# Antibody Fv design against RNA polymerase subunit Rpo11

The target was DNA-directed RNA polymerase subunit Rpo11 from a Nitrososphaerales archaeon.

Target sequence: MMPNYLSKKDDVLEVRFVNEDIALADILHHELLKDEKVIFAGVAPSHPLLAENKLIIQSKGDPTKILLRSVERALATIKEMLDKTESILGKRGV

Starting Fv, numbered sequentially along its heavy (H:) and light (L:) chains: VH: QVQLVQSGAEVKKPGSSVKVSCKASGGTLSYYLISWVRQAPGQGLEWMGSIFQGYDYLNYAQKFQGRVTITADESTSTAYMELSSLRSEDTAVYYCARNDDPESVHWGQGTLVTVSS VL: DIQMTQSPSSVSASVGDRVTITCRASQGDIYNLNWYQQKPGKAPKLLIYAASNLVSGVPSRFSGSGSGTDFTLTISSLQPEDFATYYCQQKYNTQTFGQGTKVEIK

This is the structural model for those sequences.
């Protein structure tokens, strides 16, 4: 499920997630912390009584671009894992 | 250039509370992460917690959960750290700090809190 | 919380010596790792950010390296003004510091 709401200010981006997507938020949070331009990345509740969380990104430069390259790194890692898994399963089937 | 000015030194009795202030002079504080770090005499730096008021972010070190309360007031550009149930081990210099940039951290001057038994 | 263990806790060294300080995280995948210098009575000063990036104005004899769980600060040729205490800091979920390494005159 895609995030339902984004807000952006100069060096800060907020991305809201429903609780079903918290694993995605955690993956992106981990990738963001690898980026040297990131000043801060953290997950917080968007509202105390709602089942929603937000990912807050503060960075030097455009946090939207930084998020996008963090998504790209996450996708590359998943694809690498998929390729390795397919190789193992293919060897078993031979 | 932002300066962080903290409240003055305090002497407290065990079991009481202390509230240290940190005022940003030359910028807003609610749109930056403010961290509280303490240092006991002859000891290392110890992170207590951080607040990002404008984005409703608040996180405490596990050690201080339940004793520390961090708040901020946008109208006065002031952050606060309150530590309750004070013990002699809480004697330390308490700092506030703000990150504006990956290579730039602004520190307050520090506030000595002495807890005399 | 991630714990940071620095080694050694102190170093006795002479001007011109090469000094190496290590910092180890209790959990992996730390990348946003800072190094600070602190002199008595002063607030910490940032030297290195994101493990290896030198802050503008910090002398080039300081360098940082490492990734994951193991990080190193190196002073290639110690100068009189480098006698201080050094701290690593991780900023993954919390912001924990190493316990510090005091660099003293031999």

All structures and binding changes described here were predicted by a computational model, and none was measured.

## The heavy-chain loops and the target's strands

With H:Phe52Tyr/H:Tyr55Phe introduced, the predicted verdict for binding was a large impairment. In the starting design, which served as the baseline, H:Phe52 in CDR-H2 lay against the target's Phe40, Ile56 and Gln58. H:Tyr55 covered target residues Val12, Glu14 and Ile56 and made a backbone hydrogen bond to Lys54. The candidate could not be placed reliably on the target, so it was unclear whether adding one hydroxyl or removing the other did the damage. Both mutations were dropped.

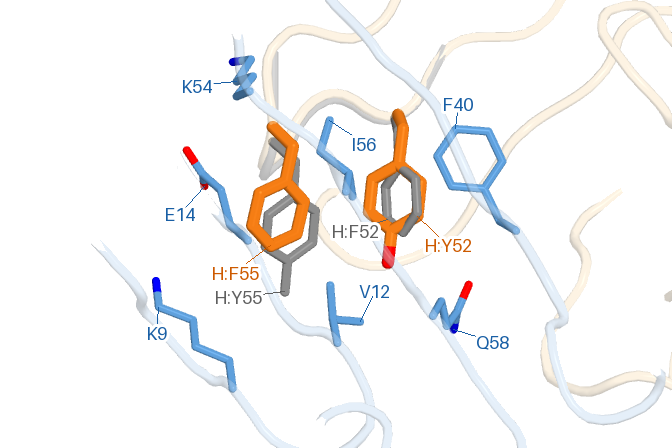
H:Phe52Tyr/H:Tyr55Phe near target Val12, Glu14, Phe40, Lys54, Ile56 and Gln58, with old side chains in gray, new ones in orange and target residues in blue. In every panel, a dashed line is a polar contact in that particular model; the description keeps to bonds found in a majority of the models.

H:Asn99Glu, in CDR-H3, lowered predicted affinity and was not kept. The asparagine had only grazed the target's Ile39 and Gln58. The glutamate found no stable contact, and L:Ala50 lost its contact with target Glu36. A charge with no partner may have been costly so close to a hydrophobic side chain.

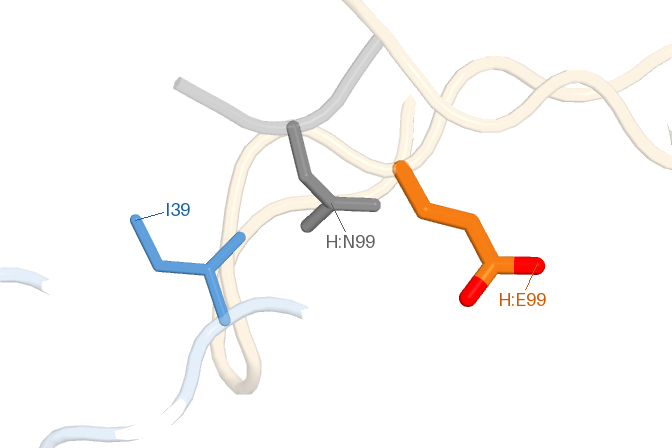
H:Asn99Glu beside target Ile39.

The model suggested that H:Phe52Leu hindered recognition of the target. Leucine still reached the target's Phe40, but no longer Ile56 or Gln58, and the salt bridge from H:Asp56 to target Lys54 disappeared. H:Tyr31 gained a backbone hydrogen bond to target Gln58 and H:Tyr57 met Gly42, without making up the loss. Hydrophobicity alone seemed insufficient where a flat ring had spanned the site, and phenylalanine stayed.

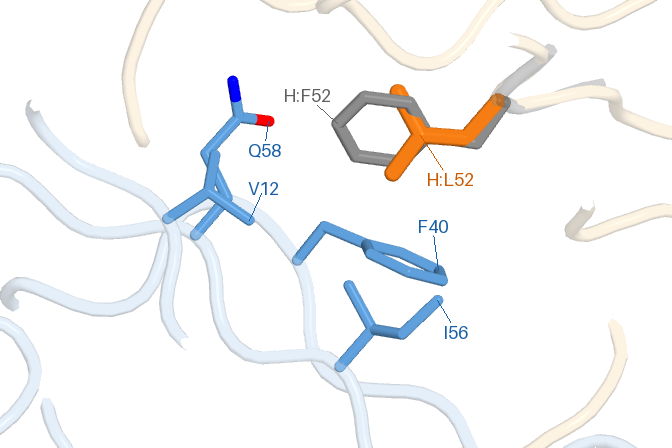
H:Phe52Leu with target Val12, Phe40, Ile56 and Gln58.

## The Glu36 loop and the charged contacts

The predicted binding change for H:Pro102Gln/L:Tyr49Lys was a decrease. H:Pro102 in CDR-H3 had rested on the target's Lys37, Ile39 and Lys60, while the framework residue L:Tyr49 only brushed Glu36. No dependable binding arrangement emerged for this candidate. Losing the proline's nonpolar surface was a plausible cause, but the mutations could not be separated, and neither was retained.

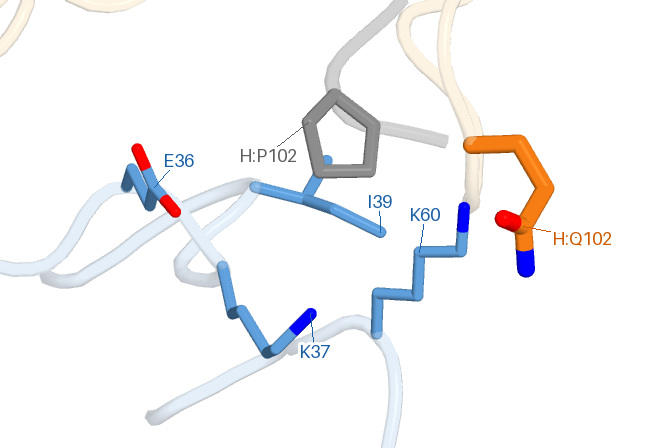
H:Pro102Gln, laid onto the earlier design's pose, with target Glu36, Lys37, Ile39 and Lys60.

When H:Leu33Val/L:Asn53Lys was introduced, the computed verdict was improved binding. In CDR-H1, the smaller valine preserved leucine's contact with target Phe40. In CDR-L2, lysine turned a hydrogen bond with target Glu36 into a salt bridge, pairing a positive charge with the loop's carboxylate. H:Tyr31 also gained a backbone hydrogen bond to target Gln58. The salt bridge was an appealing explanation, although neither mutation was tested alone. This candidate became the baseline.

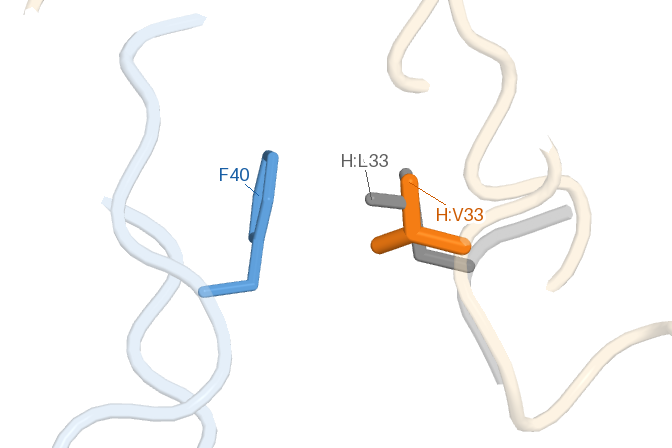
H:Leu33Val beside target Phe40.

H:Asn99Leu left predicted affinity about where it was. Leucine made a fuller contact with the target's Ile39 than asparagine had, and H:Tyr31 formed a hydrogen bond to target Lys9. The position thus appeared to accept a nonpolar residue more readily than an acidic one, but the extra packing brought no clear benefit. The baseline kept asparagine.

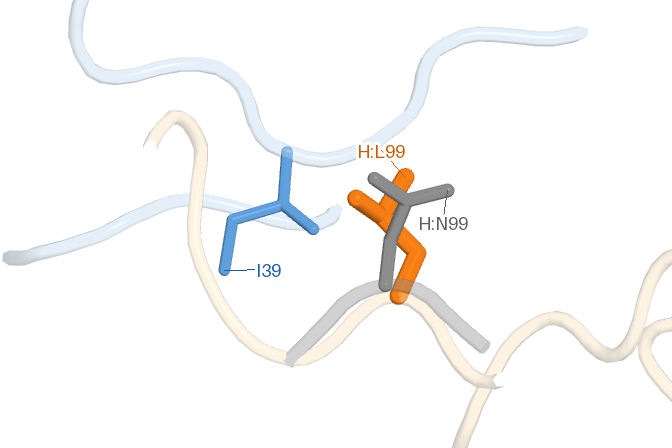
H:Asn99Leu next to target Ile39.

According to the model, H:Asp56Asn/L:Asp29Asn had little effect on recognition. At H:56, a salt bridge to target Lys54 gave way to marginal contact with Ala44 and Lys54. At L:29 in CDR-L1, asparagine stayed against the target's helical His30 but lost the hydrogen bond to it and the salt bridge to Lys34. L:Tyr92 also lost its hydrogen bond to His30, while H:Tyr31 settled against target Lys9. These charge pairs may have contributed little, as is common when water competes for them. The pair of mutations was not adopted.

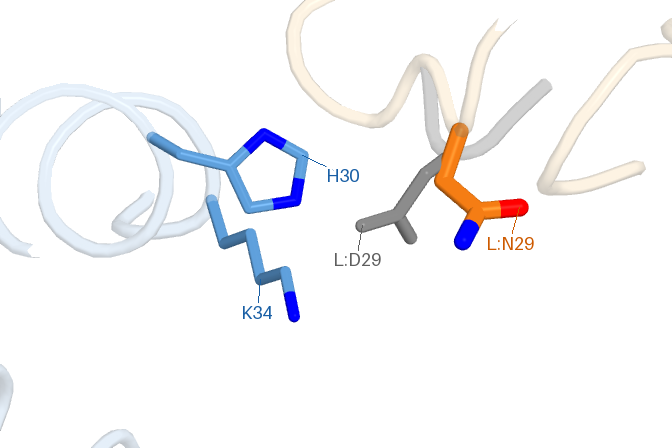
L:Asp29Asn with target His30 and Lys34.

## The Phe40 patch and the His30 helix

For H:Phe52Glu, the predicted change in binding was a large decrease. The contacts that phenylalanine had made with the target's Phe40, Ile56 and Gln58 were replaced by no trustworthy arrangement at all. A carboxylate would probably pay heavily to shed its water against this largely nonpolar patch. The baseline stood.

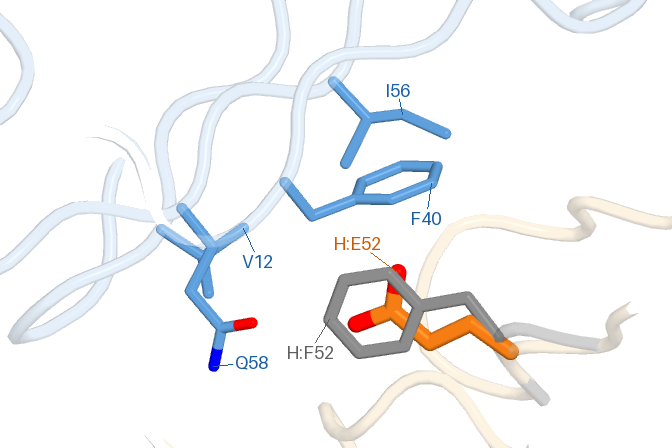
H:Phe52Glu, laid onto the earlier design's pose, with target Val12, Phe40, Ile56 and Gln58.

With L:Asp29Leu/L:Asn32Tyr in place, the modelled verdict for binding was essentially no change. Leucine gave up the aspartate's interactions with target His30 and Lys34 and found no lasting replacement. Tyrosine leaned on target Leu33, which asparagine had scarcely reached. Elsewhere, L:Tyr31 gained contact with the target's His30, L:Tyr92 with His29, and H:Tyr31 hydrogen-bonded to Lys9. Added packing on the helix may have offset the lost polar contacts. Neither mutation was carried forward.

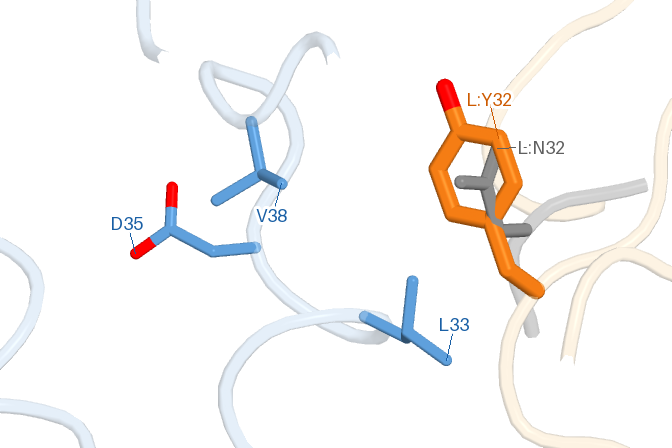
L:Asn32Tyr with target Leu33, Asp35 and Val38.

H:Tyr31Asn raised predicted affinity and entered the baseline. Both the old and the new residue made the same backbone hydrogen bond to target Gln58, so the contacts did not explain the gain. The ring's contact with target Lys9 had come and gone among earlier candidates, and a small polar side chain may simply have been easier to accommodate.

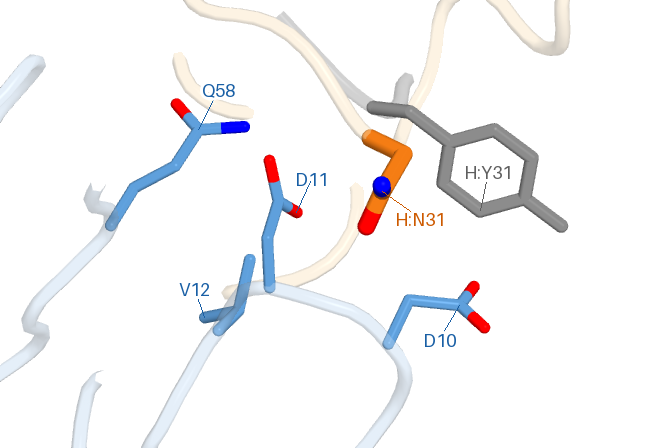
H:Tyr31Asn near target Asp10, Asp11, Val12 and Gln58.

The model indicated that H:Phe52Trp severely hindered recognition. Tryptophan retained the contacts with the target's Phe40, Ile56 and Gln58 and extended to Val12. However, H:Asn31 lost its backbone hydrogen bond to Gln58, and H:Asp101 lost its salt bridge to target Lys60 while gaining contact with Ile39. The larger ring probably displaced the neighbouring loops, showing how a residue can touch more of the target yet suit the interface less. It was discarded.

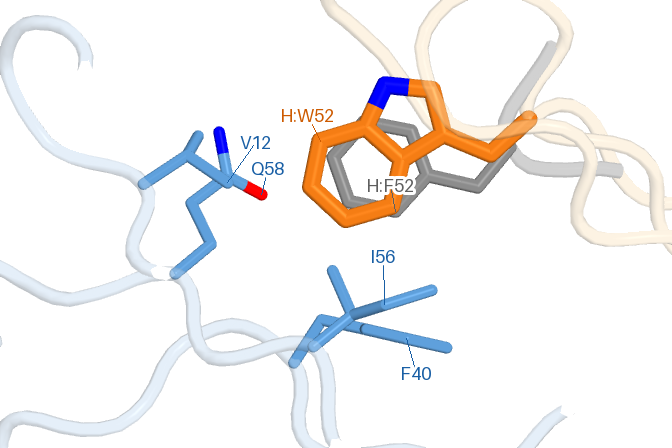
H:Phe52Trp among target Val12, Phe40, Ile56 and Gln58.

The computed effect of H:Tyr32His/H:Tyr57Ala was a steep decrease in binding. H:Tyr32 had made only slight contact with target Gln58, and histidine held none consistently. H:Tyr57 had covered the target's Phe40 and Ile56, whereas alanine reached only Phe40. The salt bridge between H:Asp101 and target Lys60 was lost here too. Stripping a ring from the hydrophobic patch was the likelier cause, though the H:32 mutation could have contributed. Both tyrosines remained.

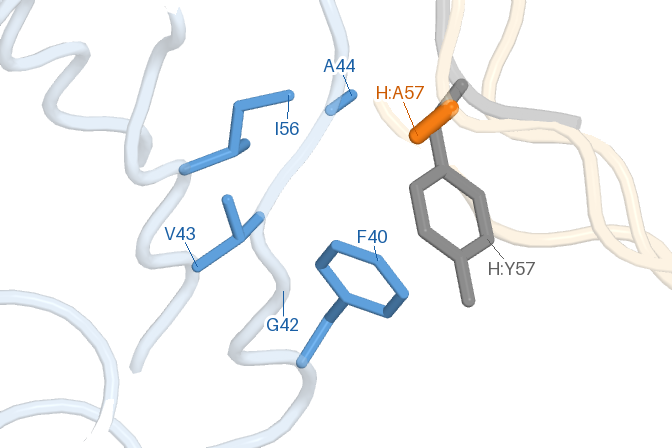
H:Tyr57Ala with target Phe40, Gly42, Val43, Ala44 and Ile56.

## The surfaces around Ile39, Leu33 and Lys54

On introducing H:Pro102Leu, the predicted verdict was that binding stayed about the same. Leucine took over the proline's contacts with the target's Lys37, Ile39 and Lys60, and H:Tyr57 gained contact with target Gly42. Nonpolar surface, which suits both isoleucine and the carbon stems of lysines, seemed to matter more here than proline's rigidity. With no clear gain, proline was retained.

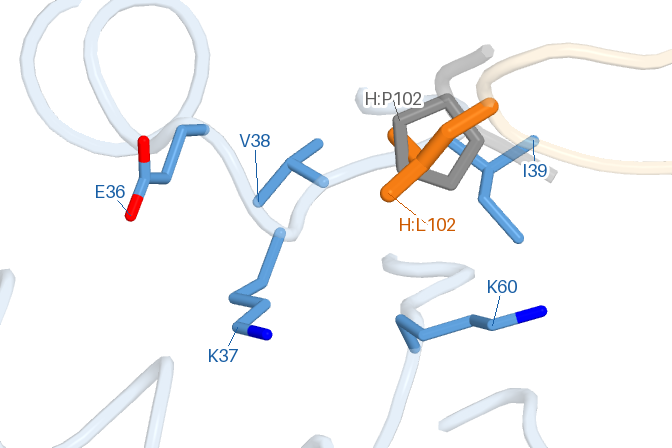
H:Pro102Leu with target Glu36, Lys37, Val38, Ile39 and Lys60.

L:Tyr31Pro increased predicted affinity. Tyrosine had lain against the target's Lys34, whereas proline sat against His30 and Leu33. L:Asp29 gained a backbone hydrogen bond to His30 and L:Asn32 closed onto Leu33, although L:Tyr92 lost its hydrogen bond to His30. The compact, rigid residue may have allowed CDR-L1 to fit the helix more closely. The mutation joined the baseline.

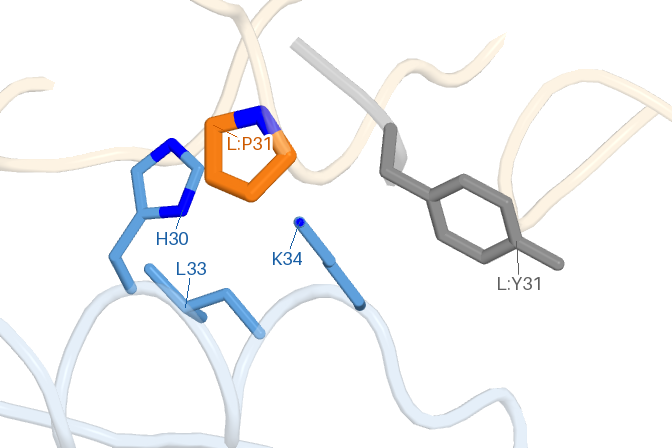
L:Tyr31Pro beside target His30, Leu33 and Lys34.

The model suggested that H:Asp56Gly made no appreciable difference to recognition. Glycine removed the salt bridge to target Lys54 and left only a faint contact with Ala44. Together with the earlier asparagine candidate, this implied that the bridge was dispensable. The baseline kept its aspartate.

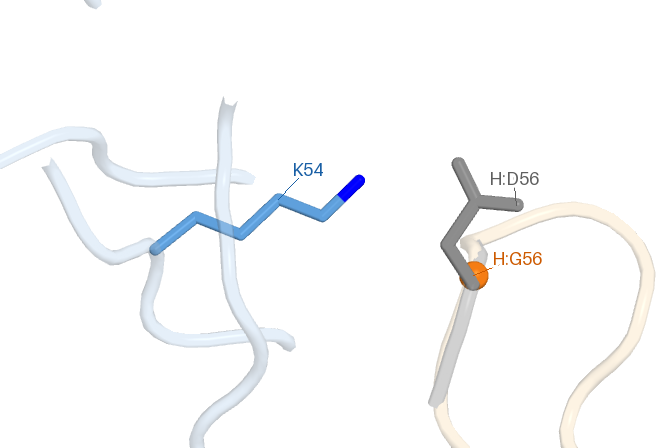
H:Asp56Gly near target Lys54.

## What the target wants from a binder

The best design carried H:Tyr31Asn/H:Leu33Val/L:Tyr31Pro/L:Asn53Lys. It was predicted to bind far better than the starting Fv, with a confidently modelled interface.

Final sequence: VH: QVQLVQSGAEVKKPGSSVKVSCKASGGTLSNYVISWVRQAPGQGLEWMGSIFQGYDYLNYAQKFQGRVTITADESTSTAYMELSSLRSEDTAVYYCARNDDPESVHWGQGTLVTVSS VL: DIQMTQSPSSVSASVGDRVTITCRASQGDIPNLNWYQQKPGKAPKLLIYAASKLVSGVPSRFSGSGSGTDFTLTISSLQPEDFATYYCQQKYNTQTFGQGTKVEIK

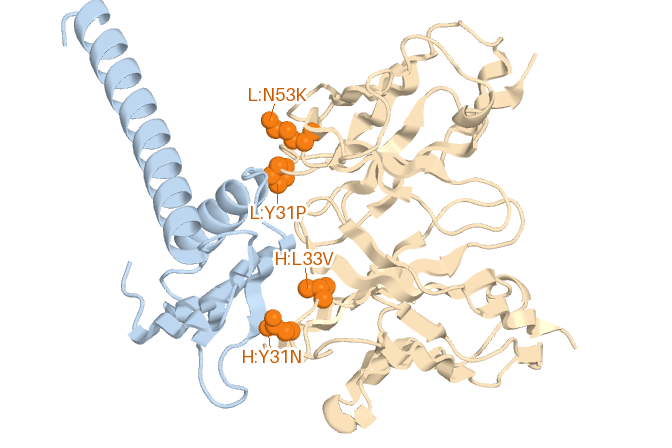
The whole final complex, with the target in pale blue, the binder in pale orange and side chains that differ from the start as orange spheres.

The predictions favored close hydrophobic coverage of the target's Phe40 and Ile56. Phenylalanine fitted best at H:52, flanked by H:Val33 and tyrosines at H:55 and H:57, although those flanking positions were tested only in paired mutations. Next to them, a small polar residue at H:31 was preferred to tyrosine and preserved the backbone hydrogen bond to target Gln58.

Around the target's Ile39 and the adjoining loops, the predictions supported proline or leucine at H:102, an uncharged residue at H:99 and, more tentatively, lysine at L:53 facing Glu36. On the helix, they favored proline at L:31 against target His30 and Leu33, with L:Asn32 and L:Tyr92 alongside. The charges at H:56 and L:29 looked optional, which made those positions reasonable places to vary.

The predictions argued against a smaller, bulkier or acidic residue at H:52, glutamate at H:99 and probably truncation of H:Tyr57. The salt bridge from H:Asp101 to target Lys60 was never tested directly, but it vanished in some of the poorest candidates and appeared worth preserving.